The starting design was an 85-residue minibinder that laid its first strand alongside a strand of the target, a UDP-glycosyltransferases domain-containing protein from Brassicaceae (possibly a single domain of it). None of these binders was made or assayed, and every structure and binding effect is a prediction.

Target sequence: MEQKRGHVLAVPYPTQGHITPIRQFCKRLISKGLETTLTLTTFVFNSIKPDPSSPISIANISDGYDQGCESPYTIHEYLQNFKTFGSRTIADIIRKHQTSDNPITCMVYDAFIPWALDVAREFGIAAAPFFT

Starting binder: MAKKKRKAVALQMGDDVLFAILEKDGDKETFKFLVMDPDADIKILTEDEVNGMDKAIRDFMKKQLKKLEDASILNELFDAIVKAA

The predicted pose of the binder on its target:
Amino acid sequence: MEQKRGHVLAVPYPTQGHITPIRQFCKRLISKGLETTLTLTTFVFNSIKPDPSSPISIANISDGYDQGCESPYTIHEYLQNFKTFGSRTIADIIRKHQTSDNPITCMVYDAFIPWALDVAREFGIAAAPFFT
Amino acid sequence: MAKKKRKAVALQMGDDVLFAILEKDGDKETFKFLVMDPDADIKILTEDEVNGMDKAIRDFMKKQLKKLEDASILNELFDAIVKAA
């Protein structure tokens, strides 16, 4: 019997209160035999430097502030930039895996990032919101 | 060969993750609730357990499911979550 392992892309909003529960959820999915990739913004990735021995694969995305904030911005400005740069970089990650042995077929996205569903739909992959 | 369409939402509940799943089989819609604990053990809630849930949580999750567009198909995630069951 031939069975492909699923590959889930998990997309947390980039604060610890959202990252931690979604990262823990990724560990549970791995224990069920799923391949899991967790997105982190470049700034967060550089700040926490994830443990390379962790079984969770990390993929970097951009919120438009890869080096942090150099000038004041409003929350609306931040969210708009995150939508723009985040959509583009998430799409790049999904596209990169389309040619791999185990392409991304499912997304679990933070409910604070509703636009991630639109990206999943562009690639015909299933998506579910995660409420923290 | 029946194809079921599924939508799902997940909610962090303390150390557990609660899933609400809407399955469509033709004209029939069925809601299912699952709980995944920290060890990734899954319990599919019985009808009595669903009826005993906090009504506000049950209603919230059903509302979030109905907001999702019908194009979401979560068969692979659903199968992986419950494949040990």

The binder's Ala10 and Gln12 made backbone hydrogen bonds to the target strand at Pro129 and Phe131. The binder's Val17, Phe19 and Met36 covered Phe25 on a target helix, and its third helix rested against target Leu29, Leu34, Thr105 and Cys106.

Round 1 combined the binder mutations Ile42Lys and Glu69Asp. Ile42, in the fourth strand, had leaned on target Lys32, and the loop residue Glu69 had formed a salt bridge with target Arg121. The pair was expected to reduce affinity. No reliable binding pose emerged, so repulsion between the new lysine and target Lys32 is only a possible cause.

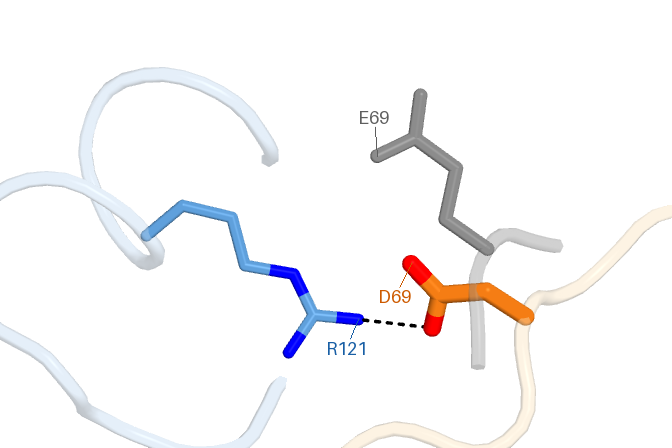
Glu69Asp beside target Arg121, with the old side chain in gray, the new one in orange and the target in blue. The close-ups each come from a single predicted structure, whose polar contacts are dashed; the text follows the consensus of the predictions, so the two can differ.

Round 2 made Gln12Met, Gln64Trp and Leu74Phe. Gln12 had touched target Pro21, Phe130 and Thr132, Gln64 in the second helix had met target Phe131, and the loop residue Leu74 had covered target Ala126 to Ala128. Together they were predicted to diminish binding. Met12 lost target Thr132, Trp64 stayed on target Phe131, and Phe74 shifted to target Cys106 and Ala128. A ring may fit poorly over the alanine stretch.

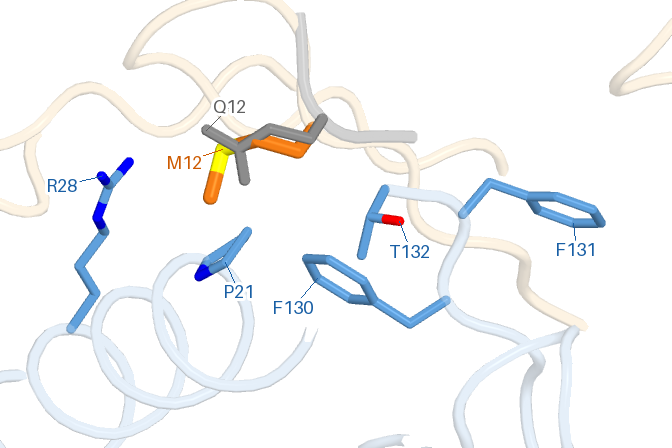
Gln12Met among target Pro21, Phe130, Phe131 and Thr132.

Round 3 tried Asp15Lys, at a loop residue whose backbone hydrogen-bonded to target Arg28. Predicted affinity was essentially unchanged, and the starting design remained the running best. The bond survived the charge reversal, presumably because it needed only the main chain.

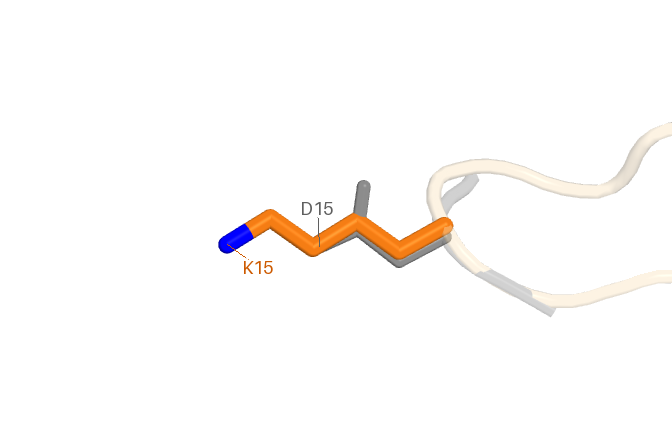
Asp15Lys in a binder loop.

Round 4 put Ala8Glu and Val9Phe into the first strand. Ala8 had grazed target Ala128 and Pro129, while Val9 had sat against target Pro129 and Phe131. These mutations were expected to reduce affinity sharply. The binder could not be placed with confidence, and added charge or bulk may have obstructed the strand pairing.

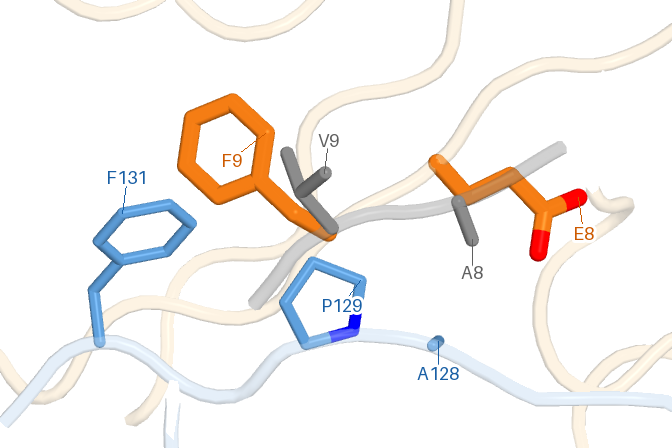
Val9Phe and Ala8Glu with target Ala128, Pro129 and Phe131.

Round 5 brought Leu11Phe, Phe19Asp and Phe60Met. Leu11 and the helical Phe60 had both contacted target Phe131, and Phe19 in the second strand had met target Phe25. Predicted binding was greatly diminished, with no dependable pose. Trading an aromatic contact for a carboxylate against a nonpolar ring is a likely cost, though it was not tested alone.

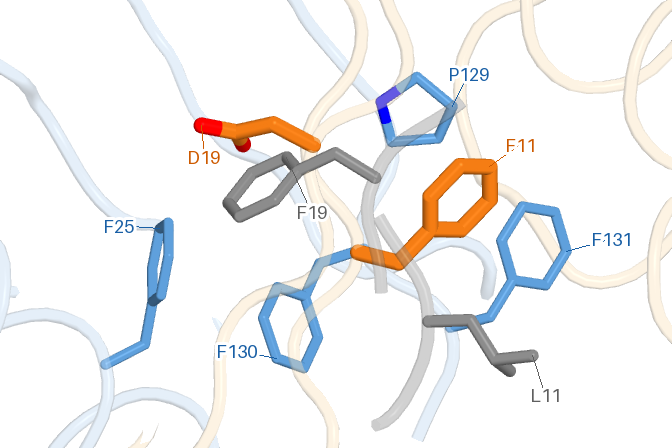
Phe19Asp and Leu11Phe, overlaid on the earlier pose, near target Phe25 and Phe131.

Round 6 paired Asp16Leu, at a second-strand residue just reaching target Arg28, with Glu69Arg, at the salt-bridge partner of target Arg121. Affinity was expected to stay about level, and neither was kept. Leu16 remained peripheral, Arg69 found no lasting partner, and binder Asp41 gained a salt bridge to target Lys32. The original bridge was apparently dispensable or compensated for.

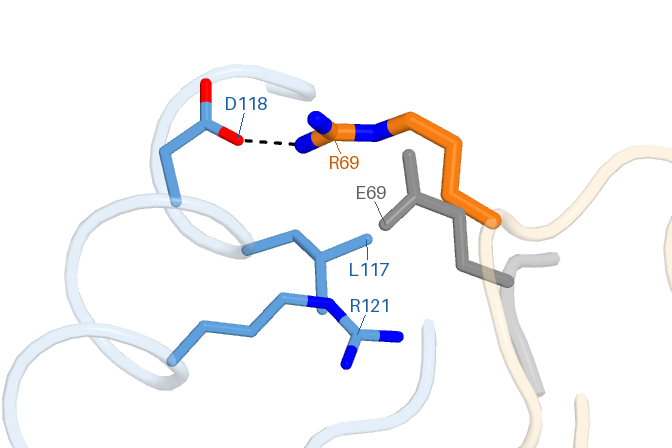
Glu69Arg with target Leu117, Asp118 and Arg121.

Round 7 tested Gln12Asp, where the glutamine had reached target Pro21, Phe130 and Thr132. The mutation was predicted to leave binding much the same and was set aside. Asp12 lost target Thr132 but kept the other contacts and the backbone bond to target Phe131, which suggests that side-chain length mattered little here.

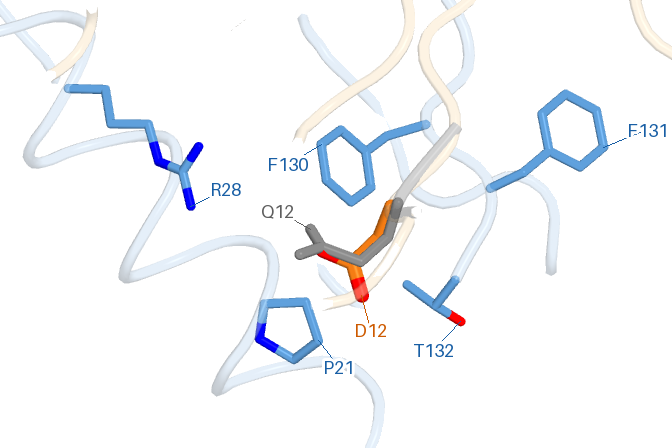
Gln12Asp among target Pro21, Phe130, Phe131 and Thr132.

Round 8 introduced Ala40Tyr and Ile81Phe. Ala40, in the fourth strand, had nestled against target Arg28 with a backbone bond to target Lys32, and Ile81 in the third helix had brushed target Leu29. A large reduction in affinity was expected. The model gave no trustworthy pose, perhaps because one or both rings crowded the target helix.

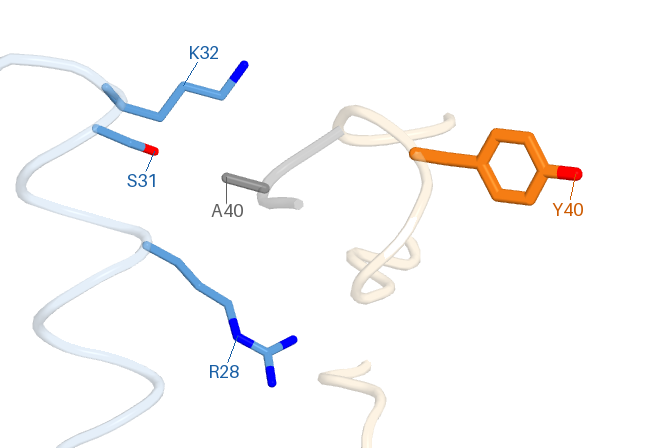
Ala40Tyr, overlaid on the earlier pose, near target Arg28, Ser31 and Lys32.

Round 9 made Leu11Lys and Ser72Asp. Leu11 had rested on target Phe131, and the loop residue Ser72 had no regular partner. The pair was predicted to boost binding and became the running best. Lys11 still lay against the ring, as the hydrocarbon stem of lysine allows, while Asp72 stayed free. Binder Ile73 and Ile81 settled onto target Ala126 and Leu29, respectively, so better overall seating may explain the gain, which neither mutation can claim alone.

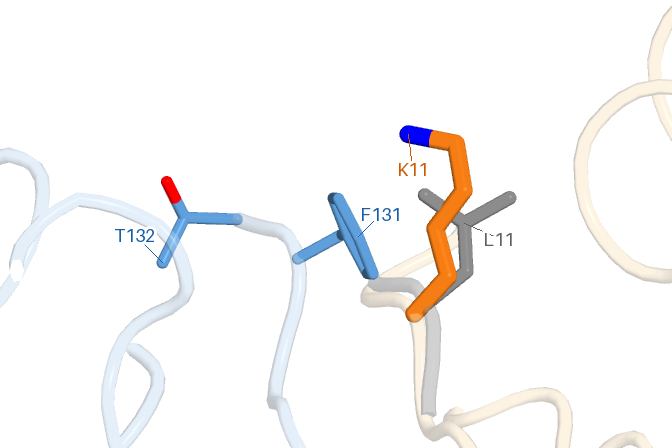
Leu11Lys beside target Phe131 and Thr132.

Round 10 tried Ala40Gly and Ile73Asp. Ala40 had been touching target Arg28 and Lys32, and the loop residue Ile73 target Ala126. Expected affinity hardly moved, so the running best stood. Gly40 kept only its backbone bond to target Lys32, and as Asp73 drew back from target Ala126, binder Asp72 moved in, possibly offsetting the loss.

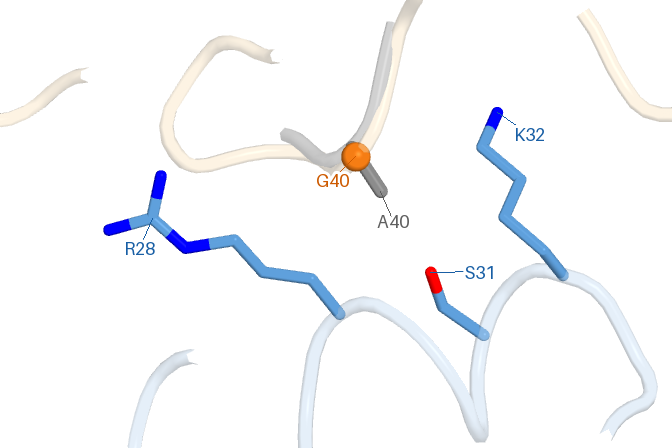
Ala40Gly with target Arg28, Ser31 and Lys32.

Round 11 combined Ala40Asn, Ala80Phe and Ala84Gln. Ala40 had adjoined target Arg28 and Lys32, Ala80 in the third helix target Leu34, and Ala84 in the tail target Lys32. The set was predicted to diminish binding. Yet Asn40 added a hydrogen bond to target Ser31, Phe80 also reached target Lys32, and Gln84 held its place, so the contacts do not explain the result.

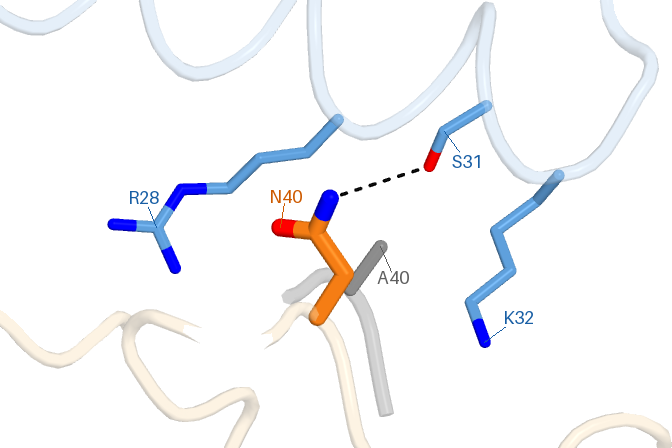
Ala40Asn with target Arg28, Ser31 and Lys32.

Round 12 made Val9Tyr, Val17Tyr and Ala84Tyr. Val9 had contacted target Pro129 and Phe131, Val17 in the second strand target Phe25 and Phe130, and Ala84 target Lys32. Affinity was expected to fall steeply. No convincing pose was found, as with the earlier ring at binder position 9, hinting that at least one valine site lacked room.

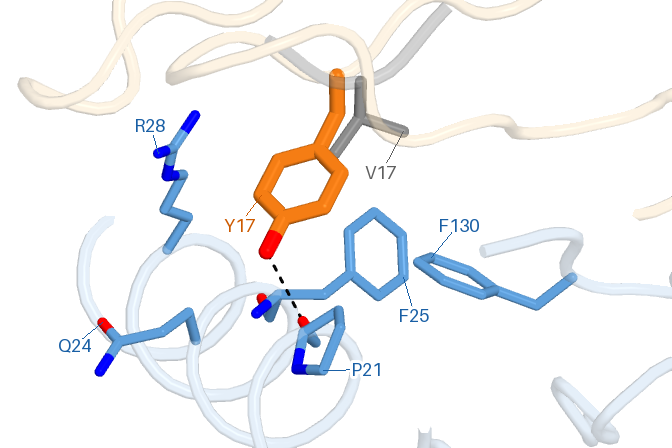
Val17Tyr near target Pro21, Phe25, Arg28 and Phe130.

Round 13 brought Val17Leu, Asp39Ile and Leu74Ala. Val17 had bridged target Phe25 and Phe130, the loop residue Asp39 had skimmed target Ser31, and Leu74 had covered target Ala126 and Ala128. The three were predicted to diminish binding severely. Leu17 kept its partners and Ile39 grazed target Arg28, but Ala74 lost its hold, as did the backbone bonds from binder Asp15 and Ala40. Alanine was probably too short, and the other mutations may have loosened the grip on the target helix.

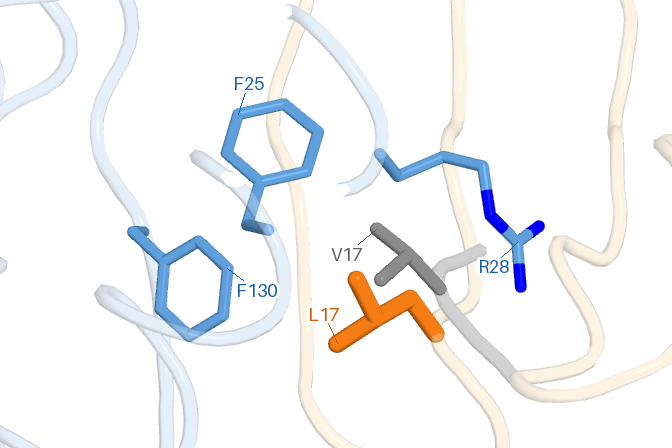
Val17Leu with target Phe25, Arg28 and Phe130.

Round 14 tested Ala10Ile. Besides its strand-pairing bonds, Ala10 had touched only target Phe130. This single mutation was expected to enhance affinity and was carried forward. Ile10 preserved those interactions and also reached target Phe25, Val108 and Ala128, while binder Val17 gave up target Phe130. Isoleucine suits a strand, and it probably filled a nonpolar hollow between the target's helix and sheet that alanine had left open.

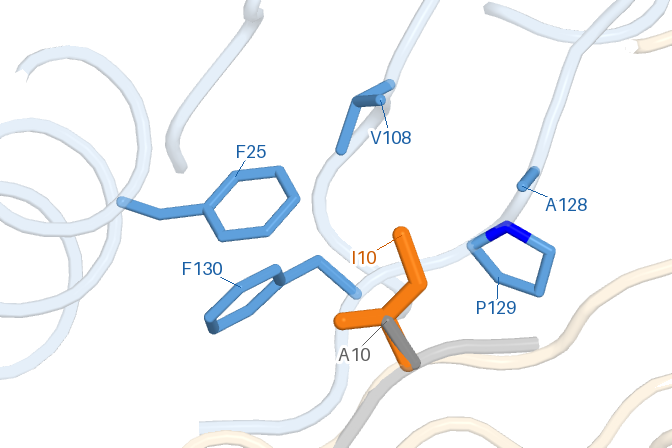
Ala10Ile among target Phe25, Val108, Ala128, Pro129 and Phe130.

Round 15 shortened three side chains with Ile42Val, Leu74Val and Glu76Asp. Ile42 had by then only brushed target Lys32, Leu74 had lain on target Ala126 and Ala127, and Glu76 in the third helix had met target Thr105. A boost in binding was predicted, and all three joined the running best. Both valines kept the earlier contacts, while Asp76 eased away from target Thr105. These contacts offer no clear reason for the gain.

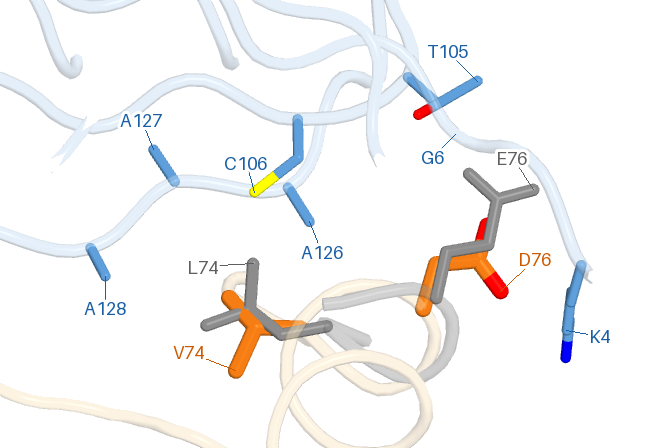
Leu74Val and Glu76Asp near target Thr105, Ala126 and Ala127.

Round 16 made Asp72Lys, Ile73Tyr and Ala84Ser. Asp72 had come to touch target Leu117 and form a salt bridge with target Arg121, Ile73 had lightly met target Ala126, and Ala84 had no persistent contact. The combination was expected to enhance affinity and was kept. Lys72 lay along target Gly124, Ile125 and Ala126, while Tyr73 stayed marginal and Ser84 free. The lysine's new resting place is a plausible cause, although no variant isolated it.

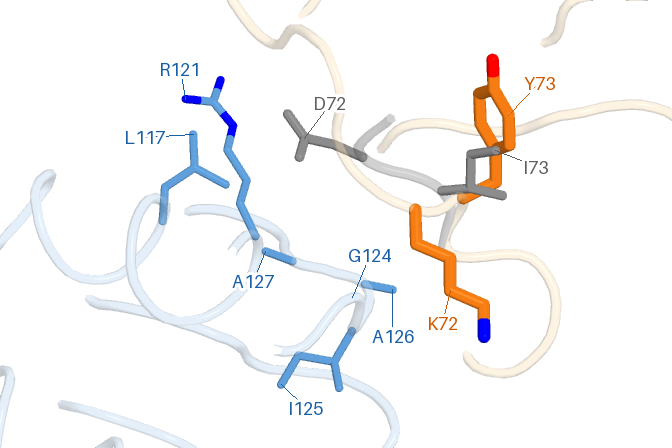
Asp72Lys and Ile73Tyr near target Arg121, Gly124, Ile125 and Ala126.

Round 17 paired Val74Tyr with Ile81Trp. Val74 had been in light contact with target Cys106, Ala126 and Ala127, and Ile81 had made a backbone bond to target Lys32. These mutations were predicted to diminish binding. Trp81 reached target Leu29 and Tyr74 took up target Ile125, while binder Lys72 lost its contacts along that loop. The tyrosine may have displaced the lysine.

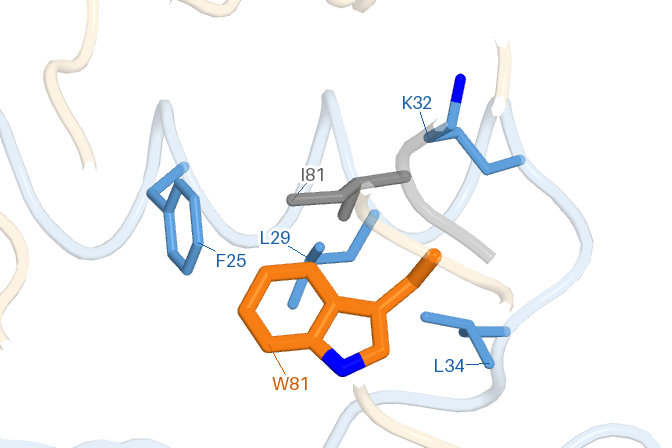
Ile81Trp with target Phe25, Leu29, Lys32 and Leu34.

Round 18 combined Lys3Asn, Pro38Glu and Ala80Val. Lys3 had no steady partner, the loop residue Pro38 had just reached target Arg28, and Ala80 had rested on target Leu34. No appreciable change in affinity was expected, and none was retained. Val80 added a contact with target Lys32, while the other two remained peripheral and probably contributed little.

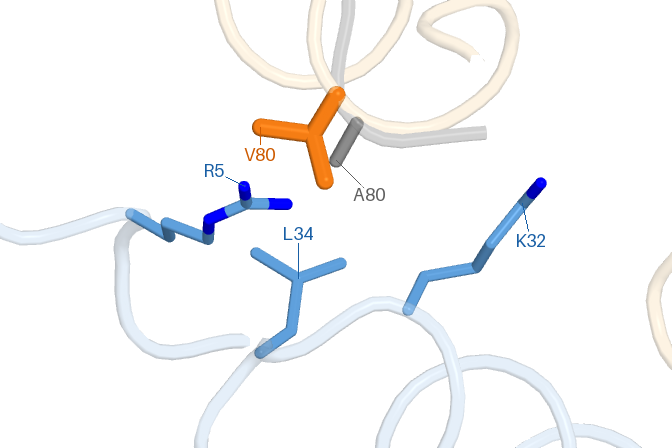
Ala80Val near target Arg5, Lys32 and Leu34.

Round 19 tried Ala80Val by itself, at the same contact with target Leu34. Predicted binding again held level, and the running best stayed. Val80 touched both target Lys32 and Leu34, so this site seemed to accept a little more bulk without rewarding it.

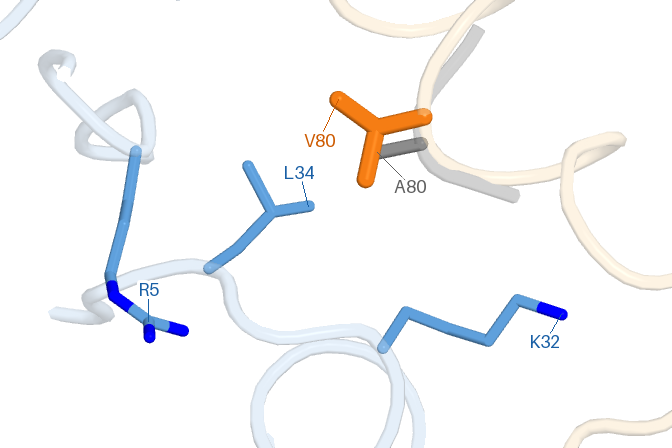
Ala80Val alone, with target Arg5, Lys32 and Leu34.

The best design overall came from round 16 and carried Ala10Ile, Leu11Lys, Ile42Val, Ser72Lys (by way of aspartate), Ile73Tyr, Leu74Val, Glu76Asp and Ala84Ser. Its interface was modelled with confidence, and it was predicted to bind far better than the start.

Final binder: MAKKKRKAVIKQMGDDVLFAILEKDGDKETFKFLVMDPDADVKILTEDEVNGMDKAIRDFMKKQLKKLEDAKYVNDLFDAIVKSA

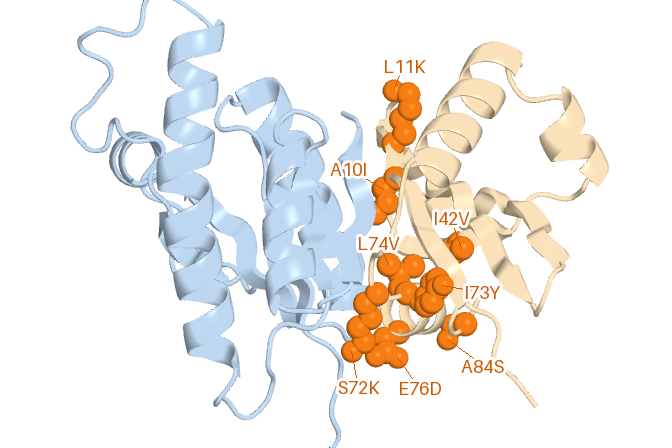
The final complex, with the target in pale blue, the binder in pale orange and side chains that differ from the start as orange spheres.

Against this target, the predictions favor a binder strand paired through positions 10 and 12 with the backbone of target Pro129 and Phe131. The best-supported side-chain choice is isoleucine at binder position 10, reaching toward target Phe25 and Val108. Around it they favor compact valines at 9 and 17, phenylalanine at 19 against target Phe25, and Lys11, Phe60 and Gln64 around target Phe131. They also favor a small residue at binder position 40 beside the target helix, lysine at 72 along target Gly124 to Ala126, and a medium aliphatic residue at 74, though these preferences all rest on combined mutations.

Binder positions 12 and 15, which bond through the backbone, tolerated changes of charge, and a salt bridge to target Arg121 appeared unnecessary. The changes to avoid are those that accompanied predicted losses, chiefly aromatic rings at binder positions 9, 17, 40, 74 and 81, acidic residues at 8 and 19, and alanine at 74.